User: The target is a bacterial acyl carrier protein: MENRIKEIIVAILKESGNYKEDIKFEPSSHLRDDLGMDSFNLAELTVYVEEEFDIDIFEDGIVNTVSEIYAKLSK
The starting minibinder is: QRSRKARLKDDFIIAFSQELEDLARLIERGADPARIERARRNAESDMERFLRKFFPEGPGRIVEGFTDSDDPRVQLVNFVMALAELEALQ

The two are predicted to dock like this:
């Protein structure tokens, strides 16, 4: 699960040209400020996660950190 | 279940709304002008990428309406209204 979330985020960032090799992918990482995701990247993330896991991580509002994603997937 | 296009649009609006609210707060607290300008350019870039994906034949009209006000909360309303108009044309 956690490996797939990282793979999805990295793929989105690479596709948009926003990927940096030194990103800190940790539960505390902020999707925008630490991982460099923009609003379109975040929308792509939610769609890919819903397609793979059948969970809408924005169901209760925007999420901002990797740990918030994990919390949505655990429920 | 909503189509993939509809899901992407709805989720972009959620994320973009937060981006514009954050910009509004930067402006209200008098943040560094360079930081404010960078956040404005990022929002414009995000909007342009979304529009290119959703309306590839479309239009500078949403971009024009976006700049009719420099208030990010008004810009959000203008964006959502203009988006609804573009969808009605498809």
């Amino acid at each position: 699960m956690e490996n797939r979330i990282k793979e999805i985020i990295v793929a989105i960032l690479k596709e948009s040209g926003n990927y940096k090799e030194d990103i800190k992918f940790e539960p505390s990482s902020h999707l925008r400020d630490d991982l460099g995701m923009d609003s379109f990247n975040l929308a792509e993330l939610t769609v890919y996660v819903e397609e793979e896991f059948d969970i809408d991580i924005f169901e209760d509002g925007i999420v901002n950190t990797v740990s918030e994603i994990y919390a949505k997937l655990s429920k | 279940q909503r189509s993939r296009k509809a899901r992407l649009k709805d989720d972009f609006i959620i994320a973009f709304s937060q981006e514009l609210e954050d910009l509004a707060r930067l402006i209200e607290r008098g943040a560094d002008p360079a930081r404010i300008e960078r956040a404005r350019r990022n929002a414009e870039s995000d909007m342009e990428r979304f529009l290119r994906k959703f309306f590839p034949e479309g239009p500078g009209r949403i971009v024009e309406g976006f700049t009719d006000s420099d208030d990010p909360r008004v810009q959000l309303v203008n964006f959502v209204m203009a988006l609804a108009e573009l969808e009605a044309l498809q």

Model: All structures and binding effects here are computed, not measured.

User: Tell me whether the binder variant with p.Gln1Gly and p.Lys53Ser gains or loses predicted affinity.

Model: It gains predicted affinity and becomes the parent sequence. Binder position 1 makes no lasting contact either way, and Ser53 in helix 2 rests against target Phe40 as lysine did. Binder Gln18 gains hydrogen bonds to target Arg32 and Asn64, which may help, though neither swap directly explains them.

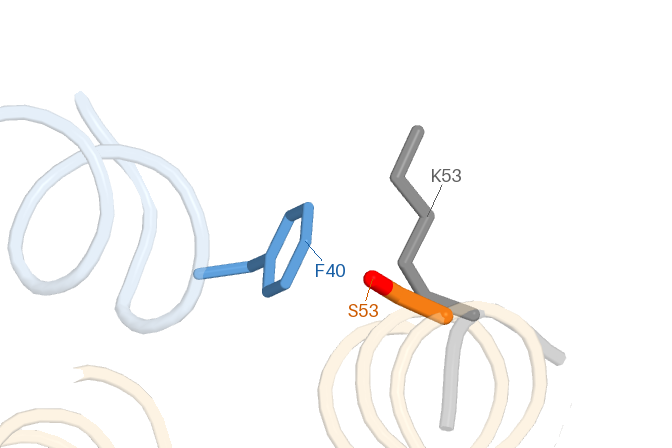
Position 53 with p.Lys53Ser beside target Phe40, with the old side chain gray, the new orange and target residues blue. In every panel, a dashed line is a polar contact in that particular model; the text follows the consensus of the predictions, so the two can differ.

User: True or false: p.Ala15Leu with p.Arg49Ala would boost predicted affinity.

Model: False; predicted affinity falls sharply. In helix 1, Leu15 reaches target Ala43, Phe58 and Ile62 but loses alanine's backbone hydrogen bonds to target Arg32 and Ser39, perhaps because its bulk prevents a close approach. In helix 2, Ala49 gives up the salt bridge to target Asp38 and only grazes Phe40.

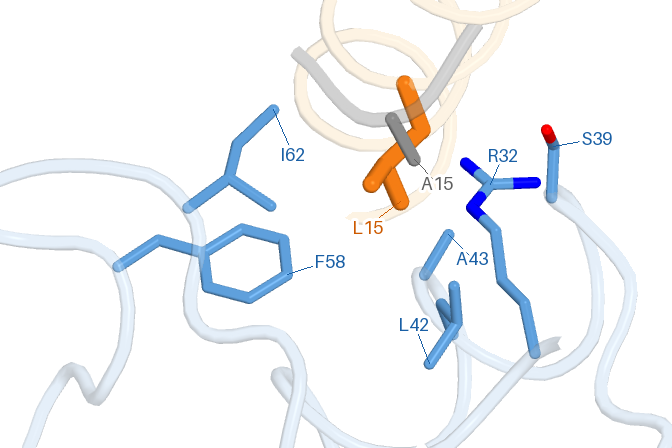
The p.Ala15Leu swap among target Arg32, Ser39, Leu42, Ala43, Phe58 and Ile62.

User: Hypothetically, would p.Asp11Leu with p.Arg49Leu make binding worse or better?

Model: Worse, in the prediction. Leu11 in helix 1 keeps the packing on target Ala43, Thr46 and Phe58 and removes a negative charge near Asp56, but cannot hydrogen-bond to Thr46. Leu49 still touches target Phe40 but offers Asp38 no partner. The lost polar bonds may outweigh the relief from repulsion.

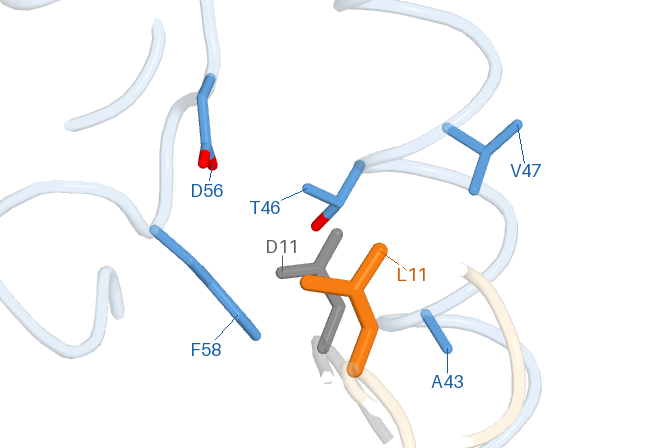
The p.Asp11Leu swap near target Ala43, Thr46, Asp56 and Phe58.

User: What do p.Ile14Ala and p.Ser53Ala do to binding?

Model: They weaken predicted binding. Ile14 in helix 1 covers target Phe58 and Ile62, whereas alanine only brushes Ile62. Ala53 meets target Phe40 as serine does, so lost hydrophobic cover at 14 is the likelier cause.

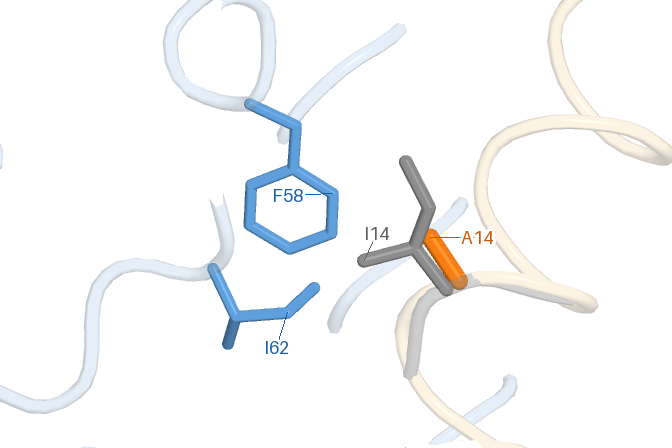
The p.Ile14Ala swap facing target Phe58 and Ile62.

User: Tell me whether the p.Asp11Lys, p.Arg49His and p.Phe54Leu variant gains or loses predicted affinity.

Model: It gains predicted affinity and is the new parent sequence. Lys11 keeps aspartate's packing and, though losing the hydrogen bond to target Thr46, turns repulsion from Asp56 into a salt bridge. His49 holds target Asp38 by a hydrogen bond instead of a salt bridge and stays on Phe40. Leu54 in helix 2 also meets Phe40, where phenylalanine had no stable contact. Any of these could contribute.

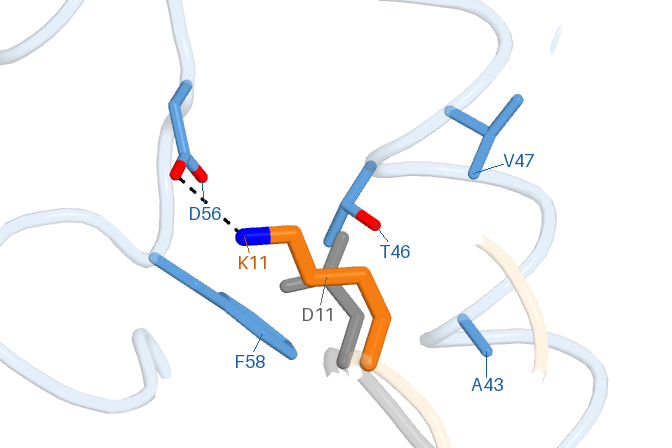
The p.Asp11Lys swap near target Ala43, Thr46, Asp56 and Phe58.

User: True or false: p.Leu8Ile with p.Phe16Gln would boost predicted affinity.

Model: False; predicted affinity drops steeply. Leu8 in helix 1 nestles among target Phe40, Ala43, Glu44 and Val47. Isoleucine, branching nearer the backbone, misses Ala43 and Glu44. Gln16 hydrogen-bonds to target Ser39, which phenylalanine hardly touches. A poorer fit at 8 is plausible, as is lost support within the binder from Phe16.

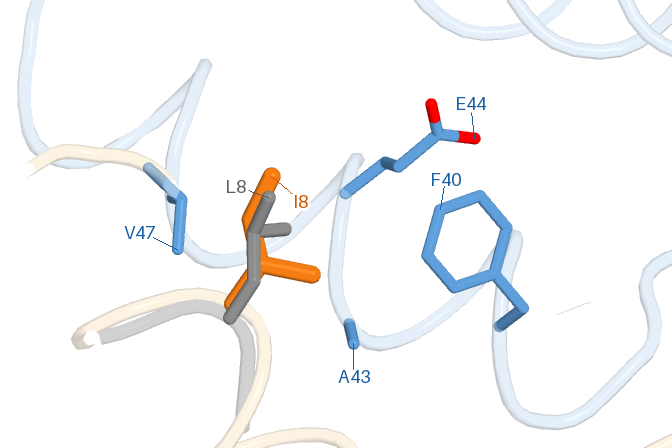
The p.Leu8Ile swap among target Phe40, Ala43, Glu44 and Val47.

User: Hypothetically, would p.Leu8Ile and p.Phe16Gln together with p.Ile62Ala be worse or better?

Model: Much worse than the parent sequence, as modelled. Ile8 again misses target Ala43 and Glu44, and Gln16 again bonds to Ser39. The binder's own position 62, in a loop, has no lasting target contact with either side chain, and shortening it brings no recovery.

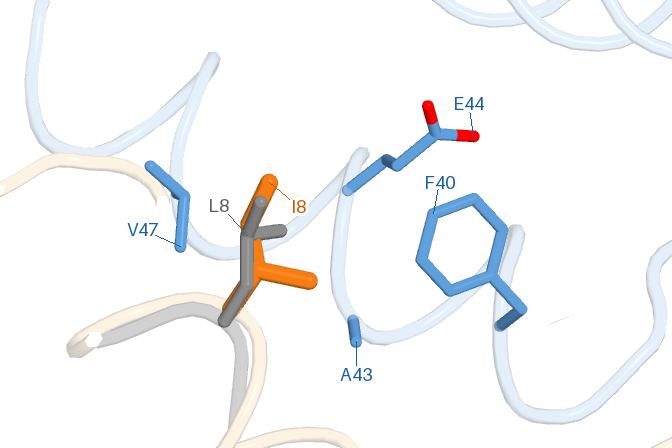
The p.Leu8Ile swap in this variant, with target Phe40, Ala43, Glu44 and Val47.

User: What do p.Leu8Ile and p.Phe16Gln do to binding when joined by p.Glu19Lys?

Model: They weaken predicted binding, but less than that pair alone. Ile8 and Gln16 behave as before. In helix 1, Lys19 loses glutamate's salt bridge to target Arg32 and hydrogen bond to Ser39, and puts a like charge near Arg32. Those contacts don't explain the milder loss, though binder Gln18 regains its bonds to target Arg32 and Asn64.

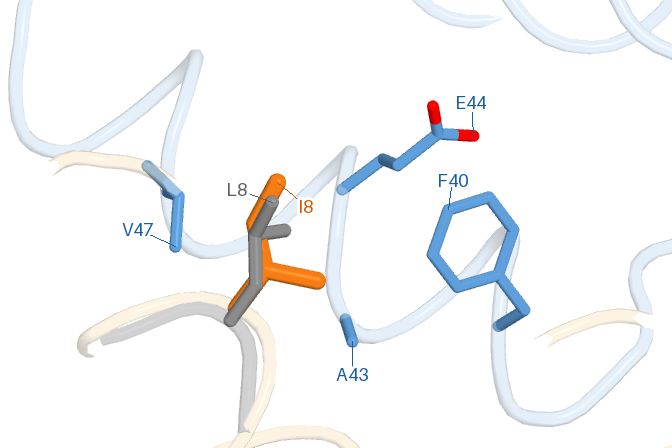
Position 8 with p.Leu8Ile, surrounded by target Phe40, Ala43, Glu44 and Val47.

User: Tell me whether the p.Leu8Lys and p.His49Gln variant gains or loses predicted affinity.

Model: It loses a great deal of predicted affinity. Lys8 keeps leucine's neighbors and adds a salt bridge to target Glu44, but placing a charge against Phe40 and Val47 may be costly. Gln49 stays on target Phe40 and loses the hydrogen bond to Asp38, another possible cause.

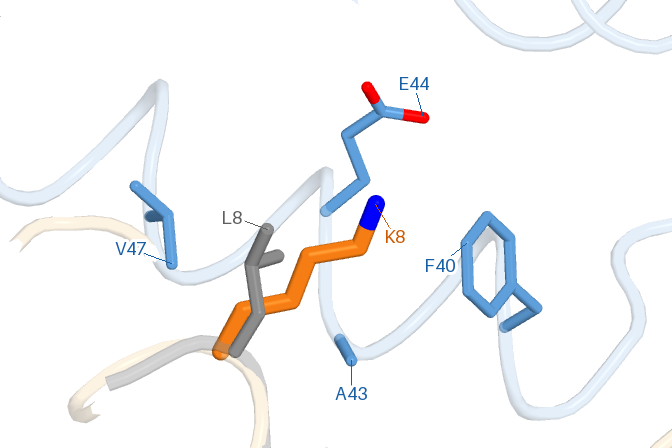
The p.Leu8Lys swap among target Phe40, Ala43, Glu44 and Val47.

User: True or false: p.Lys11Ala with p.Glu19Gln would boost predicted affinity.

Model: False; predicted affinity stays about level, and the parent sequence is kept. Ala11 still touches target Ala43, Thr46 and Phe58, without the salt bridge to Asp56. Gln19 keeps the hydrogen bond to target Ser39, without the bridge to Arg32. Either these bridges matter little or the swaps offset each other.

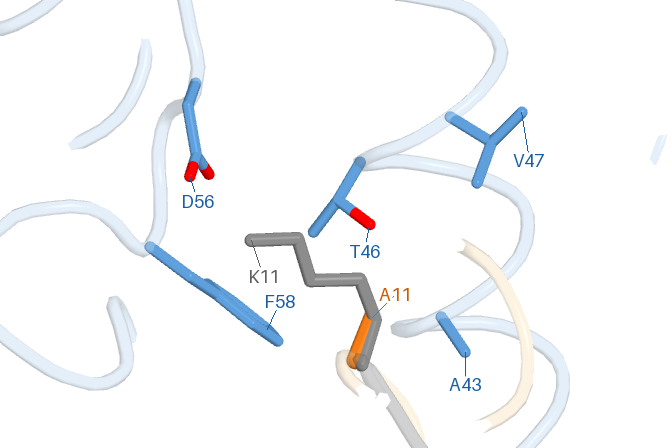
The p.Lys11Ala swap near target Ala43, Thr46, Asp56 and Phe58.

User: Hypothetically, would p.Glu19Lys with p.Leu89Ala make binding worse or better?

Model: Better, by prediction, and this becomes the parent sequence. Lys19 again trades bonds with target Arg32 and Ser39 for a like charge near Arg32, while position 89 in helix 3 has no steady contact before or after. Binder Arg4 gains packing on target Val47, but the contacts don't really explain the gain. Since p.Glu19Lys also softened the earlier loss, it is the likelier contributor.

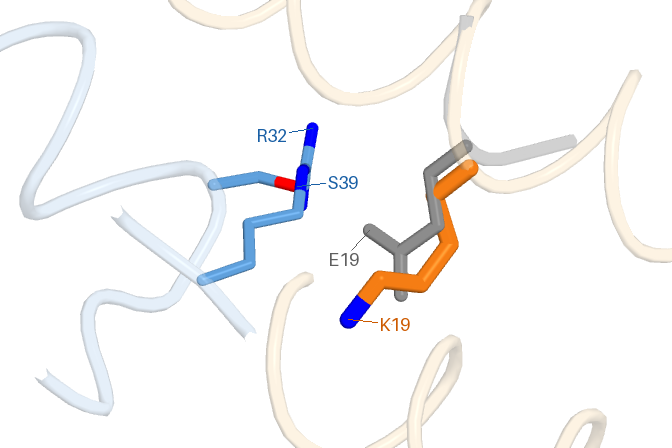
The p.Glu19Lys swap beside target Arg32 and Ser39.

User: What do p.Lys19Asp, p.Asp46Arg and p.His49Tyr do to binding?

Model: They greatly weaken predicted binding, and the complex can't be modelled reliably, so the new contacts are unknown. In the parent sequence, Asp46 in helix 2 pairs with target Arg32 and hydrogen-bonds to Ser39, His49 bonds to target Asp38, and Lys19 lies near Arg32. Arginine at 46 could repel Arg32, and tyrosine might crowd Asp38.

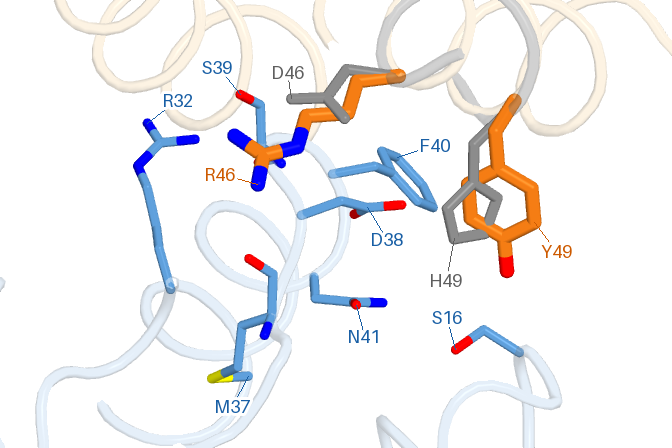
The p.His49Tyr and p.Asp46Arg swaps laid onto the parent sequence's pose, near target Arg32, Asp38, Ser39 and Phe40.

User: Tell me whether the p.Lys11Glu, p.Ile14Tyr and p.Asp46Asn variant gains or loses predicted affinity.

Model: It loses predicted affinity heavily, with no trustworthy placement on the target. Glu11 would face target Asp56 with a like charge, Tyr14 may be too large where isoleucine meets target Phe58, and neutral Asn46 cannot keep the salt bridge to target Arg32. Their effects can't be separated.

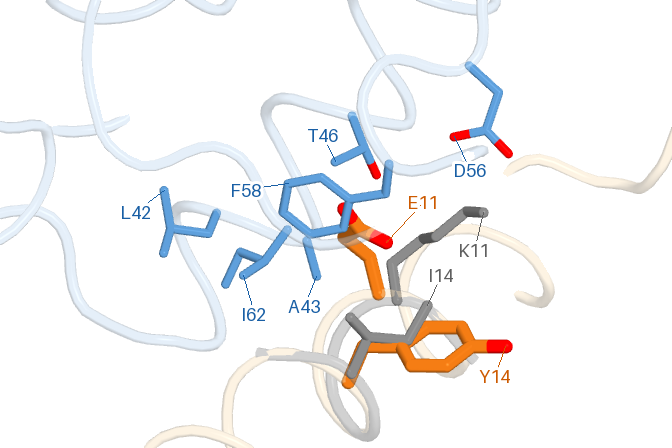
The p.Lys11Glu and p.Ile14Tyr swaps laid onto the parent sequence's pose, near target Thr46, Asp56, Phe58 and Ile62.

User: True or false: p.Arg7His with p.Leu8Asn would boost predicted affinity.

Model: False; predicted affinity plunges and the binding position becomes uncertain. Arg7 in helix 1 lies on target Val47 and forms salt bridges with Glu50 and Glu51, which shorter, mostly neutral histidine probably cannot sustain. Asn8 would put a polar group on the largely hydrophobic patch that leucine covers.

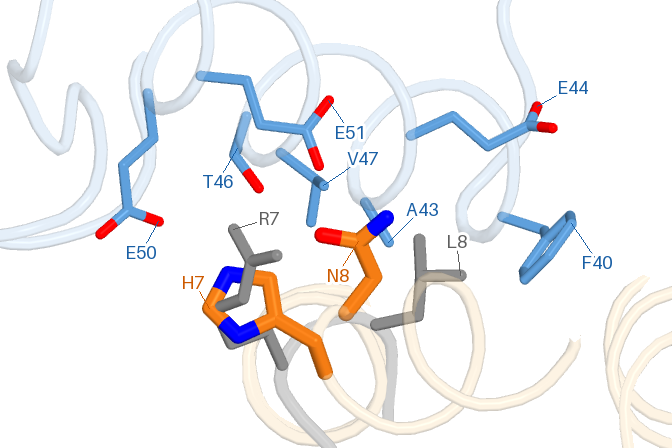
The p.Leu8Asn and p.Arg7His swaps laid onto the parent sequence's pose, near target Phe40, Val47, Glu50 and Glu51.

User: Hypothetically, would p.Phe12Leu, p.Phe50Leu and p.Leu54Thr make binding worse or better?

Model: Far worse in the prediction, with no dependable bound arrangement. Binder Phe12 in helix 1, and Phe50 and Leu54 in helix 2, all surround target Phe40, and Phe12 also touches Ser39. Shrinking them together probably loosens the pocket around that ring.

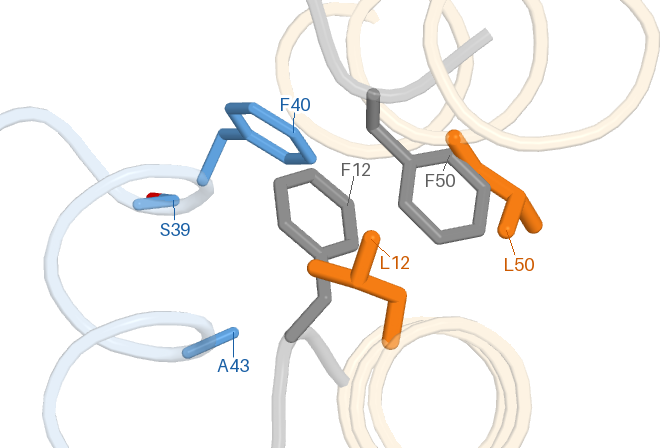
The p.Phe12Leu and p.Phe50Leu swaps around target Ser39, Phe40 and Ala43.

User: What do p.Arg7Pro and p.Phe50Trp do to binding?

Model: They weaken predicted binding severely. Pro7 loses arginine's contacts with target Val47, Glu50 and Glu51 and may distort helix 1, as binder Arg4 also leaves target Val47 and Tyr48. Trp50 still meets target Phe40, but binder Leu54 no longer does, perhaps displaced by the larger ring.

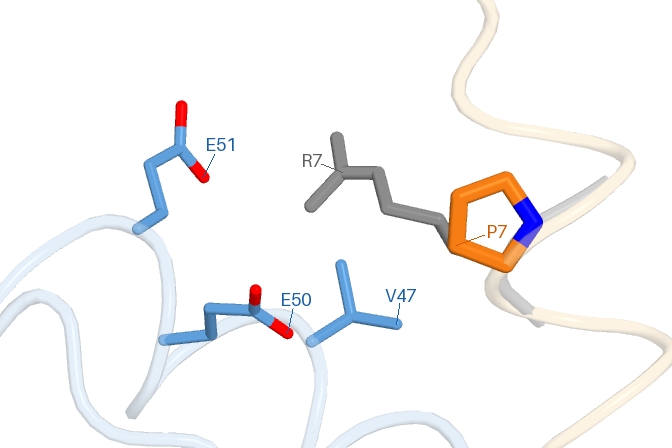
The p.Arg7Pro swap opposite target Val47, Glu50 and Glu51.

User: Which design is best overall, and what does this target want?

Model: The best carries p.Gln1Gly, p.Asp11Lys, p.Glu19Lys, p.Arg49His, p.Lys53Ser, p.Phe54Leu and p.Leu89Ala. Its modelled interface is confident, and it is predicted to bind far better than the start.

Its sequence is: GRSRKARLKDKFIIAFSQKLEDLARLIERGADPARIERARRNAESDMEHFLRSLFPEGPGRIVEGFTDSDDPRVQLVNFVMALAELEAAQ

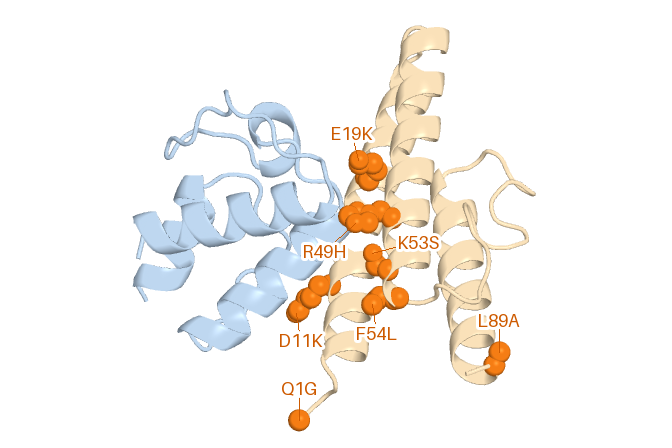
The final complex, with the target pale blue, the binder pale orange and side chains differing from the start as orange spheres.

The predictions favor a hydrophobic pocket for target Phe40, built from binder Leu8, Phe12, Phe50 and Leu54, with Ile14 covering target Phe58 and a small Ala15 near target Ser39. Around this, they favor positive binder residues facing target acids: Arg4 and Arg7 toward Glu50 and Glu51, and Lys11 toward Asp56, although alanine at 11 appears tolerable.

They also favor binder Asp46 against target Arg32 and Ser39, a side chain at 49 that bonds to target Asp38, and Gln18 reaching target Arg32 and Asn64. Lysine is favored at 19, for reasons the contacts leave unclear.

Since swaps came in groups, the cautions are inferences: avoid replacing Leu8 or Arg7, enlarging Ala15, shrinking the Phe40 pocket residues, or removing the negative charge at binder position 46.